Dihydrofolate reductase, here the bacterial enzyme, makes the tetrahydrofolate that cells need to build DNA precursors. The binder is a designed miniprotein of 88 residues. Every structure and every binding effect described here was computed from predicted models; none was measured.

Target sequence: MTIIAALTRKGVIGRDNDMPWHISEESKQFKKLTLGGTLIMGRKTFESIDSRPLPRRKHIIVSRSMPDSDGIDVCRTLDEAVDKAREYGREIFCAGGAEIYRQFLPQAKRLYMSYVKQDFSGDTYFPHFDLNEWRVVKEEDQEAFVFVEYERKNPT

Starting binder sequence: MIKIYEIDVKGEKEKFKELILKIIEKAKEQGLKAELEIISENEFRLFVYENEDDFHAFTFYLKDGILTIYEEDDYELLEEIIEEFKKQ

Backbone model:
């Protein structure tokens, strides 16, 4: 149960259906970390990738009204999405947006956080999380971002 | 996260297959393996492997004379190949 996110140091993750940056090395890392897994995301996040599933990953979209389509699953709630993801037996990644992160965070055991170095303004933020509940297990300083892996200290 | 290219093929539907073949050819020249997945008559996915666990994936979608190419990460030769194709 992993959250994966790219954000500014102020916590900006973008505008509703658009990320204001494109960083090639961050995209390569996202693919490498999530490949073969199951991605859970909100409708707006799915629309930001032109509503097309990424290769070799399962996609579960949380939406109250989005119709089913080939190549993806649509669930009405996050709890339904997590139950569906467990049926696939793959590693589970929450890829946003802000509301989906907020609901997923209480059950997340790992965070893959890419802190972009450029300061971008936006209207959508990653939810608050208590750093006392999380241990940094890896930190990689790269040219355009700092990658940080967190593990929850006391998983429930 | 997704890089998108759009090419007007001007009603020549078979021409996008020439682009796919050109990408495959360039990959083979670099000693890389390429695999083509047919999704439908108008939708294809091409994989170019750096190794078994590291690949580039391209999704090709043809609709209304517009070829759309979706790329999750940069394949360094793709822009060059596309620009050469557009000059034809």
């Amino acid at each position: 149960m992993t959250i994966i996110a790219a954000l500014t140091r102020k916590g900006v993750i973008g505008r509703d259906n658009d990320m204001p940056w494109h960083i090639s090395e961050e995209s390569k890392q996202f693919k490498k970390l999530t490949l073969g897994g199951t991605l859970i995301m909100g409708r707006k996040t799915f629309e930001s990738i032109d509503s097309r599933p990424l290769p070799r990953r399962k996609h579960i979209i949380v939406s109250r009204s989005m119709p089913d389509s080939d190549g993806i699953d649509v669930c009405r709630t996050l709890d339904e999405a997590v139950d569906k993801a467990r049926e696939y037996g793959r590693e589970i990644f929450c890829a946003g947006g802000a509301e989906i992160y907020r609901q997923f965070l209480p059950q997340a055991k790992r965070l893959y956080m890419s802190y972009v170095k450029q300061d971008f303004s936006g209207d959508t933020y990653f939810p608050h999380f208590d750093l006392n509940e999380w241990r940094v297990v890896k930190e990689e300083d790269q040219e355009a971002f700092v990658f940080v892996e967190y593990e929850r200290k006391n998983p429930t | 996260m997704i890089k998108i290219y759009e090419i007007d093929v001007k009603g020549e539907k078979e021409k996008f297959k020439e682009l796919i073949l050109k990408i495959i050819e360039k990959a083979k020249e670099q000693g890389l393996k390429a695999e083509l997945e047919i999704i439908s008559e108008n939708e294809f996915r091409l994989f170019v492997y750096e190794n078994e666990d590291d690949f580039h994936a391209f999704t090709f979608y043809l609709k209304d004379g517009i070829l759309t190419i979706y790329e999750e990460d940069d394949y360094e030769l793709l822009e060059e190949i596309i620009e050469e194709f557009k000059k034809q």

The chosen site poses a mixed chemical problem. Target residues Lys28, Lys31, Arg52, Arg56 and Arg57 make much of it basic, yet Asp50 sits among them, and Phe30, Leu35, Ile49, Leu54 and Pro55 offer nonpolar surface between the charges. A binder must satisfy all three characters at once. The starting binder met the site with its N-terminal loop, the faces of its strands and an acidic loop at residues 72 to 74. Each round below changed the working design, meaning the best one so far.

The first round joined p.Ile2Met+p.Glu35Tyr. Binder Ile2, in the N-terminal loop, packed against target Ile49, while Glu35, on strand 2, only grazed target Arg56. The pair was computed to be unfavorable, and neither edit was kept. Neither new side chain could be placed with confidence. Loss of the acid near Arg56 may have contributed, though the two edits cannot be separated.

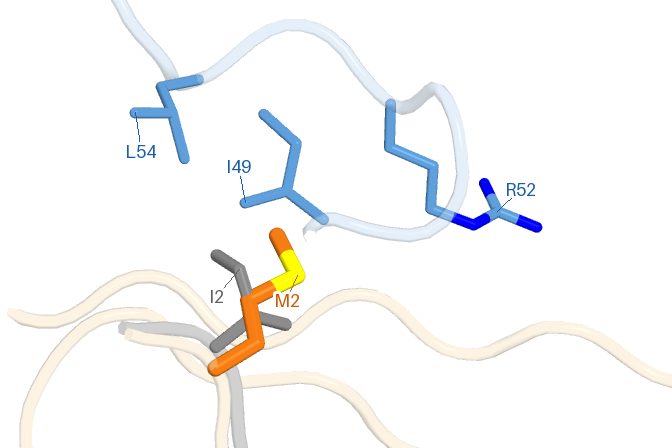
Close-up of p.Ile2Met near target Ile49, Arg52 and Leu54, with the old side chain gray, the new one orange and the target's residues blue. Here and below, any dashes link polar atoms that lie close in one sampled model; only those that persist from model to model count as bonds in the text.

The next round tried p.Glu6Arg+p.Asp73Glu. Glu6, on strand 1, had no steady contact with the target; Asp73, in the acidic loop, lay against Lys28 and formed a salt bridge with Lys31. Together the edits were computed to be favorable, and both entered the working design. Arg6 now formed a salt bridge with target Asp50, and Glu73 preserved both of the old contacts. Placing a positive charge opposite Asp50 probably helped.

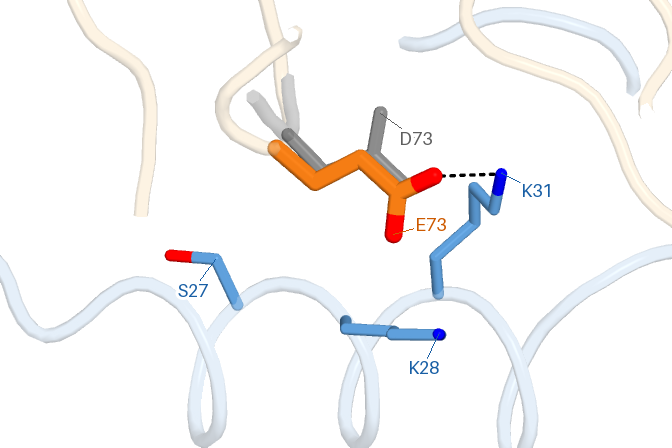
Close-up of p.Asp73Glu beside target Ser27, Lys28 and Lys31.

A single edit followed, p.Ile81Val, on helix 2 and away from the target. It was computed to be favorable and was carried forward. Val81 still touched nothing on the enzyme, but the backbones of binder Glu72 and Asp74 gained hydrogen bonds to target Ser27 and Ser24. How so remote a change would produce them is not evident from the contacts.

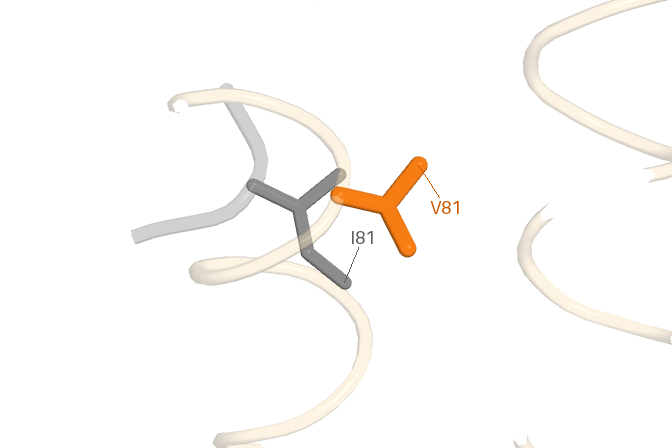
Close-up of p.Ile81Val on helix 2, with no target residue close enough to be drawn.

Then came p.Glu43Val, alone. Glu43, on strand 3, held a salt bridge with target Arg52. The edit was computed to be strongly unfavorable, and Glu43 stayed. Val43 made no steady contact, and the nearby contacts of Ile4 and Arg6 with Asp50 disappeared as well. In this setting, valine probably failed to replace the charge pairing with Arg52.

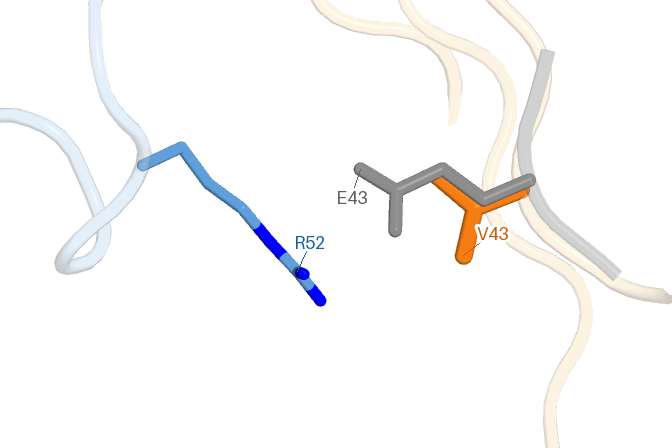
Close-up of p.Glu43Val facing target Arg52.

The same edit returned in company as p.Glu43Val+p.Ala57Lys+p.Tyr61Trp. Ala57 and Tyr61, both on strand 4, packed on Pro55 and Arg52 respectively. Again the result was computed to be strongly unfavorable, and the working design was unchanged. No reliable placement emerged for the three new side chains. Val43 had already been costly by itself, so the shares of Lys57 and Trp61 remain unknown.

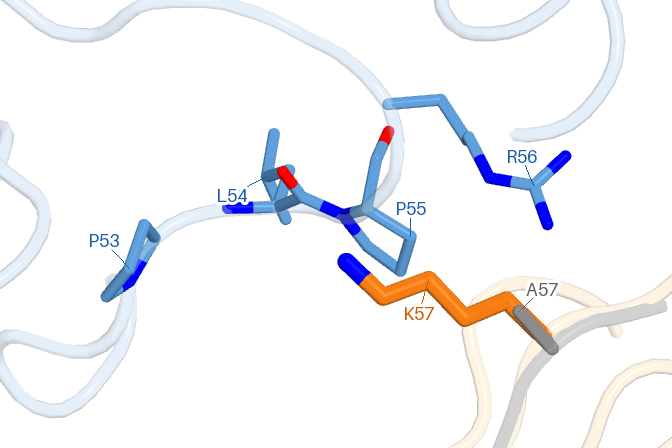
Close-up of p.Ala57Lys near target Pro53, Leu54, Pro55 and Arg56, with the variant laid onto the earlier design's pose.

Next, p.Phe47Gln+p.Tyr70Glu+p.Glu72Asn altered three contact positions. Phe47, on strand 3, packed on Pro55 and Arg56. Tyr70, on strand 5, hydrogen-bonded to Asp50 and packed on Asp50 and Arg52. Glu72 covered Lys31 and Leu54, paired with Arg57 in a salt bridge, and made a backbone hydrogen bond to Ser27. The trio was computed to be strongly unfavorable and was dropped, with none of the replacements confidently positioned. One likely contributor was Glu70, which would bring a negative charge toward Asp50.

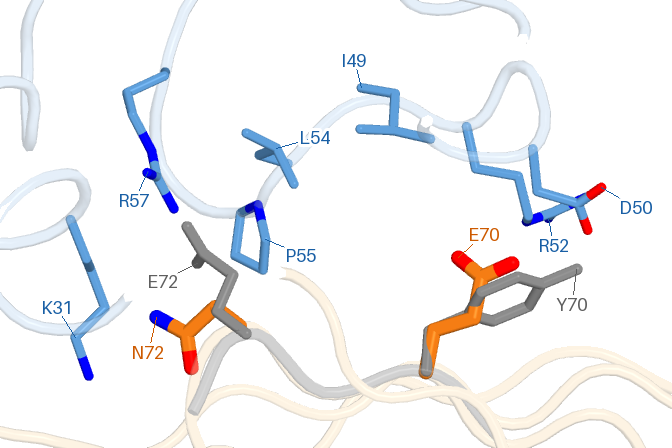
Close-up of p.Glu72Asn and p.Tyr70Glu near target Lys31, Ile49, Asp50, Arg52, Leu54, Pro55 and Arg57, with the variant laid onto the earlier design's pose.

The round of p.Arg6Leu+p.His56Phe tested the salt bridge between Arg6 and Asp50, along with His56, a strand 4 residue that lightly touched Lys31. It was computed to be strongly unfavorable, so Arg6 and His56 remained. Leu6 had no steady contact, whereas Phe56 kept the light touch on Lys31. Elsewhere, Glu73 gained a salt bridge with Lys28 and Asp74 a side-chain hydrogen bond to Ser24, while the backbone bonds to Ser27 and Ser24 were lost. Leucine cannot answer the charge of Asp50, a probable part of the cost.

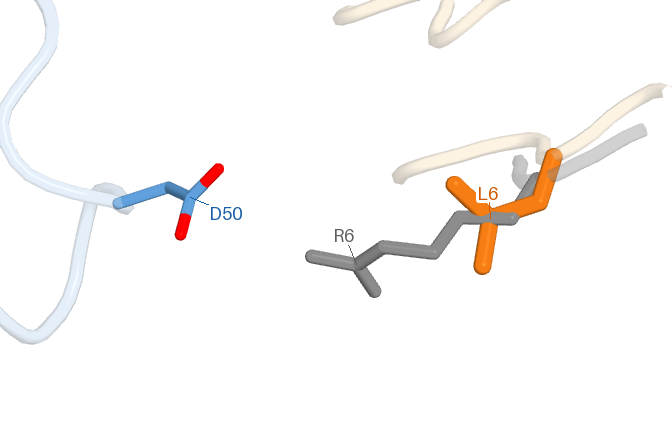
Close-up of p.Arg6Leu opposite target Asp50.

With p.Tyr61Ser+p.Asp74Ser, two polar but smaller side chains came in. Tyr61 packed on Arg52; Asp74 hydrogen-bonded to His22, packed on Ser24 and made a backbone hydrogen bond to it. The combination was computed to be unfavorable and was set aside. Ser61 did form a hydrogen bond to Arg52, and Tyr70 gained another. Ser74 kept only the backbone bond to Ser24, and contacts made by Met1, Ile4 and Arg6 vanished. Serine's small size probably cost some of the packing that tyrosine had provided.

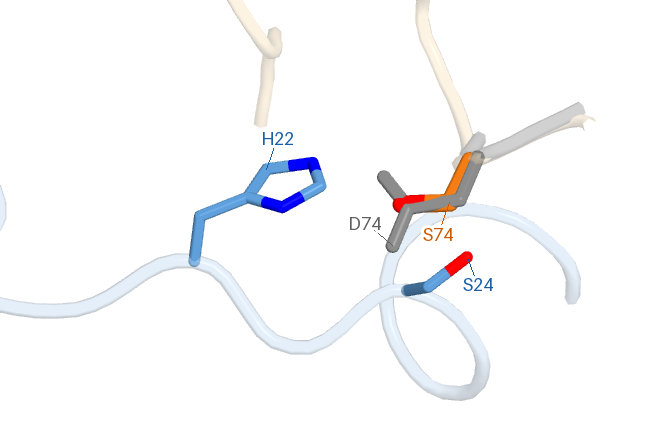
Close-up of p.Asp74Ser near target His22 and Ser24.

Four edits came together in p.Arg6Lys+p.Glu43Met+p.Tyr70Phe+p.Glu72Phe. The old residues supplied the salt bridges to Asp50, Arg52 and Arg57, plus Tyr70's hydrogen bond to Asp50 and its packing on Asp50 and Arg52. This set was computed to be strongly unfavorable, and none of it was adopted. The model gave no dependable position for any of the four. Lys6 retained the positive charge, but Met43 and Phe72 removed two acids that faced arginines, a plausible reason for the loss.

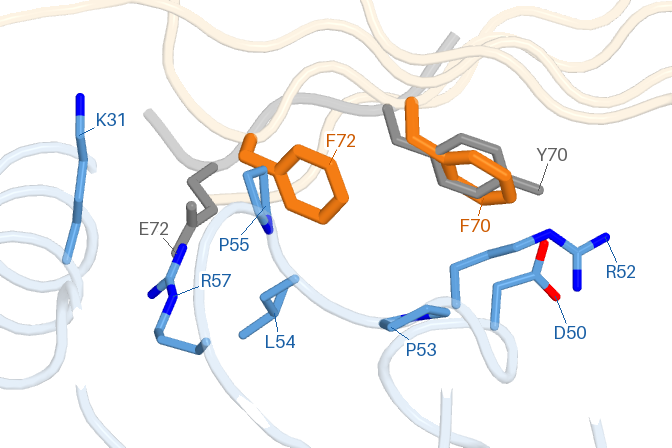
Close-up of p.Glu72Phe and p.Tyr70Phe near target Lys31, Asp50, Arg52, Pro53, Leu54, Pro55 and Arg57.

The following round, p.Ile2Met+p.Phe47Met+p.Glu72Tyr, revisited three positions: Ile2 against Ile49, Phe47 against Pro55 and Arg56, and Glu72 with its salt bridge to Arg57 and its packing on Lys31 and Leu54. It was computed to be strongly unfavorable, leaving the working design as it was. The new side chains again lacked a trustworthy placement. Tyr72 is neutral and could not replace the charge pairing with Arg57, which may account for part of the result.

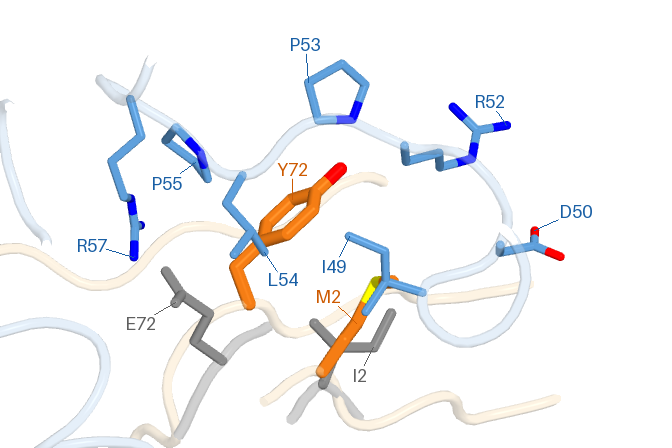
Close-up of p.Glu72Tyr and p.Ile2Met near target Ile49, Asp50, Arg52, Pro53, Leu54, Pro55 and Arg57.

In p.Glu35Lys+p.Asp74Leu, both old residues were acids. Glu35 now formed a salt bridge with Arg56, and Asp74 still held His22 and Ser24. The exchange was computed to be strongly unfavorable, and both acids stayed. Neither replacement could be located with confidence. Lys35 would set a positive charge toward Arg56, so repulsion is a reasonable suspicion.

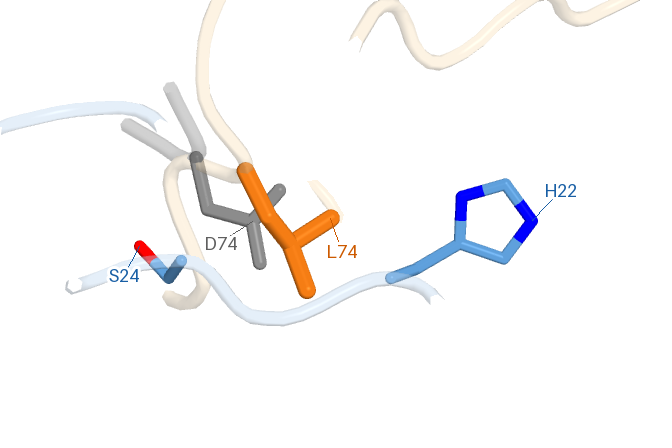
Close-up of p.Asp74Leu near target His22 and Ser24.

Another acid was removed in p.Lys3Arg+p.Glu73Leu. Lys3, on strand 1, brushed His22, while Glu73 lay on Lys28 and paired with Lys31. The pair was computed to be strongly unfavorable and was not carried forward. Both new side chains were left without a reliable pose. The probable difficulty was Leu73, which has no charge to offer Lys31.

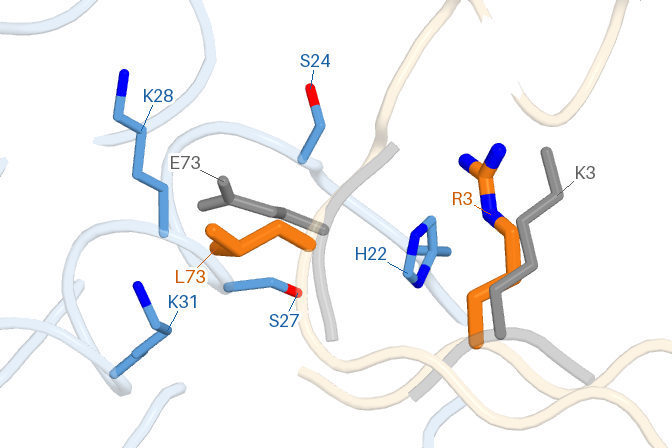
Close-up of p.Glu73Leu and p.Lys3Arg near target His22, Ser24, Ser27, Lys28 and Lys31.

The round p.Ile2Val+p.Arg45Asn trimmed two contact residues. Ile2 packed on Ile49; Arg45, on strand 3, packed on Pro55 and its side chain hydrogen-bonded to the backbone of Pro53. The edits were computed to be favorable, and both joined the working design. Val2 still packed on Ile49 and Asn45 on Pro55. Binder Asp54 gained a salt bridge with Lys28 and Phe55 packed on Lys31, although Met1 lost a backbone bond to Ser27. Removing a positive charge from a binder that faces a largely basic site may have helped.

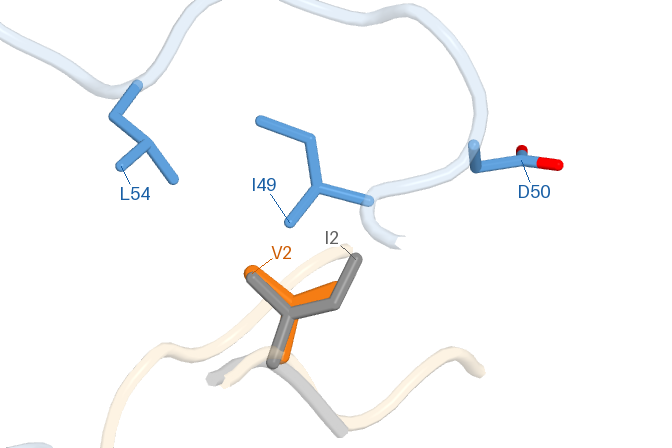
Close-up of p.Ile2Val near target Ile49, Asp50 and Leu54.

Position 43 changed again in p.Glu43Val+p.Ala57Ile+p.Tyr70Leu+p.Leu77Pro. Glu43 held its salt bridge with Arg52, Ala57 packed on Pro55, and Tyr70 contacted Asp50 and Arg52; Leu77, on helix 2, touched nothing on the target. As a set, the edits were computed to be favorable, and all four were kept. Val43 and Leu70 now packed on Arg52, and Ile57 reached both Lys31 and Pro55. Pro77 made no contact, and several older ones were lost, including Glu72's backbone bond to Ser27. The extra nonpolar surface of Ile57 may have compensated, but no single edit can claim the gain.

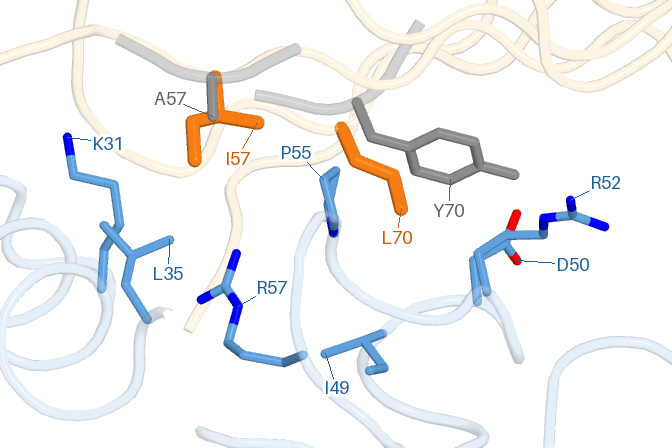
Close-up of p.Tyr70Leu and p.Ala57Ile near target Lys31, Leu35, Ile49, Asp50, Arg52, Pro55 and Arg57.

Then p.Lys3Arg+p.Tyr49Phe+p.Glu72Ala was tried. Lys3 now packed on His22, Tyr49 on strand 3 skimmed Arg56, and Glu72 packed on Lys31 and paired with Arg57. The trio was computed to be strongly unfavorable and was rejected. Arg3 made only light contacts with His22, Ser24 and Ser27, while Phe49 and Ala72 had no steady ones. Val2 reached Leu54 and Ile4 reached Ile49, but Val43 and Phe47 came away from Arg52 and Pro55. Alanine offers no charge to Arg57, which probably mattered.

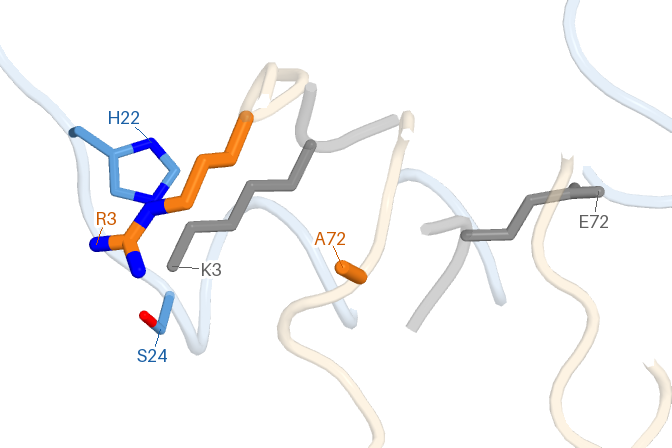
Close-up of p.Glu72Ala and p.Lys3Arg near target His22 and Ser24, with the old binder laid onto the new pose.

Arginine at position 3 reappeared in p.Lys3Arg+p.Asn51Ser. Lys3 packed on His22, and Asn51, on strand 3, had no steady contact. The change was computed to be neutral, so the working design kept Lys3 and Asn51. Arg3 packed on His22 and added a hydrogen bond to it; Ser51 remained without contact. Since arginine keeps lysine's positive charge, a small effect is unsurprising.

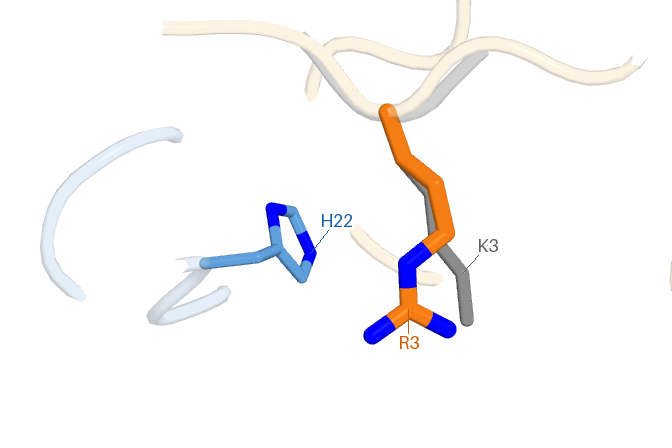
Close-up of p.Lys3Arg beside target His22.

The next round was p.Glu50Lys+p.Phe55Pro+p.His56Tyr. Glu50, on strand 3, made no steady contact. Phe55, on strand 4, packed on Leu35 and made a backbone hydrogen bond to Lys31, which His56 only grazed. Together these edits were computed to be favorable, and all three were carried forward. Pro55 kept the backbone bond and Tyr56 the light touch. Asp54 shifted its salt bridge from Lys28 to Lys31, Ile57 added packing on Leu35, and Tyr61 hydrogen-bonded to the backbone of Asp50. Lys50, however, lay near Lys28 and Lys31, where like charges should repel, so the contacts do not fully explain the gain.

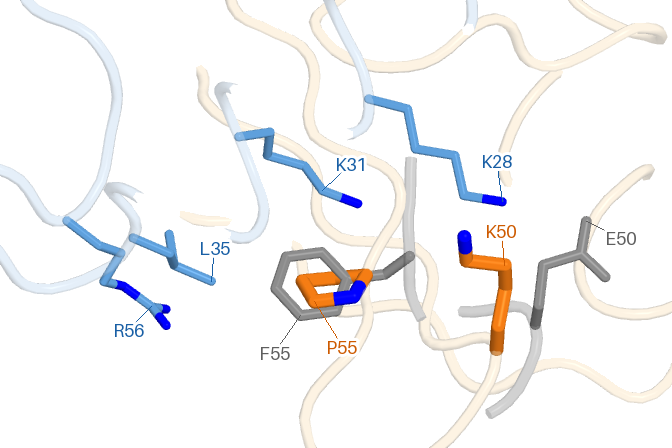
Close-up of p.Phe55Pro and p.Glu50Lys near target Lys28, Lys31, Leu35 and Arg56.

In p.Val2Ala+p.Arg6Gln+p.Ile57Val+p.Glu73Arg, four contact residues changed together. Val2 packed on Ile49; Arg6 paired with Asp50; Ile57 packed on Lys31, Leu35 and Pro55; Glu73 packed on Lys28 and formed salt bridges with Lys28 and Lys31. The set was computed to be strongly unfavorable and was discarded. None of the new side chains had a confident position. Arg73 would turn an attraction to two lysines into a repulsion, a likely contributor.

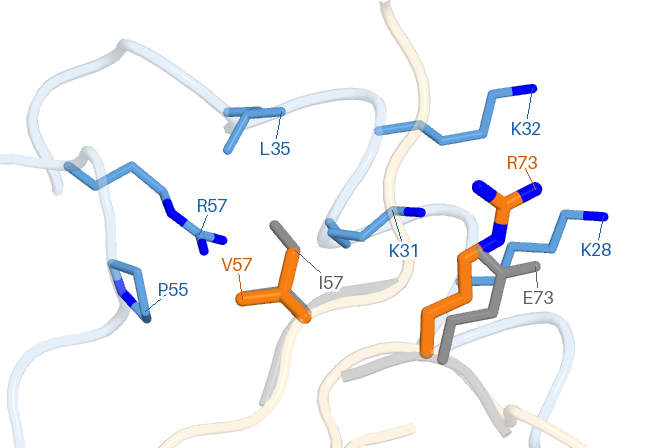
Close-up of p.Ile57Val and p.Glu73Arg near target Lys28, Lys31, Lys32, Leu35, Pro55 and Arg57, with the variant laid onto the earlier design's pose.

The best design overall was therefore the one that emerged from the round with Lys50, Pro55 and Tyr56. Relative to the start, it was computed to be strongly favorable, with a confidently predicted interface.

Final binder sequence: MVKIYRIDVKGEKEKFKELILKIIEKAKEQGLKAELEIISENVFNLFVYKNEDDPYIFTFYLKDGILTILEEEDYEPLEEVIEEFKKQ

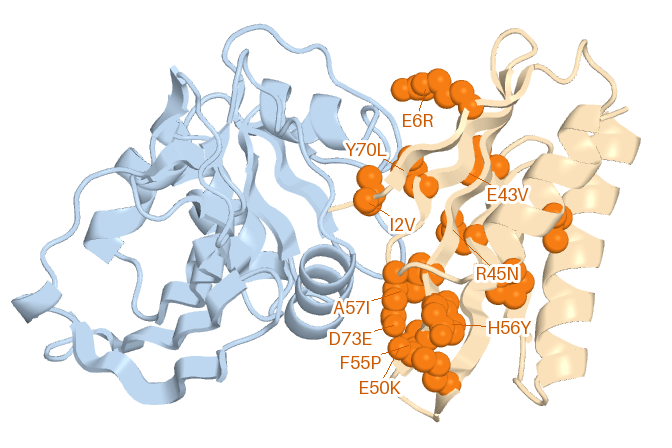
The whole final complex, with the target pale blue, the binder pale orange and the side chains that differ from the start shown as orange spheres.

For this target, the predictions favor matching each charge with its opposite. Glu72 faces Arg57, Glu73 faces Lys28 and Lys31, and Glu35 faces Arg56; every replacement tried at these three positions was computed to be unfavorable, though always alongside other edits. Asp74, near His22 and Ser24, followed the same pattern. Opposite Asp50, arginine at position 6 is favored. Leucine, lysine and glutamine there all belonged to unfavorable sets, so lysine's own effect is unresolved.

Between the charges, the site favors fitted nonpolar or aromatic side chains: valine at 2 against Ile49, phenylalanine at 47 against Pro55 and Arg56, isoleucine at 57 against Lys31, Leu35 and Pro55, and tyrosine at 61 over Arg52. Positions 43 and 70 depend on context. Valine at 43 was unfavorable alone but part of a favorable set with Leu70 and Ile57, while glutamate and phenylalanine at 70 appeared only in unfavorable sets. Position 3 tolerates either lysine or arginine when the rest of the interface is intact.

The clearest things to avoid are neutral or basic residues in place of the acids at 35, 72 and 73, and loss of the positive charge at 6. Lys50 is a caution against applying charge rules too rigidly, and Val81 a reminder that a residue far from the interface can still alter the prediction.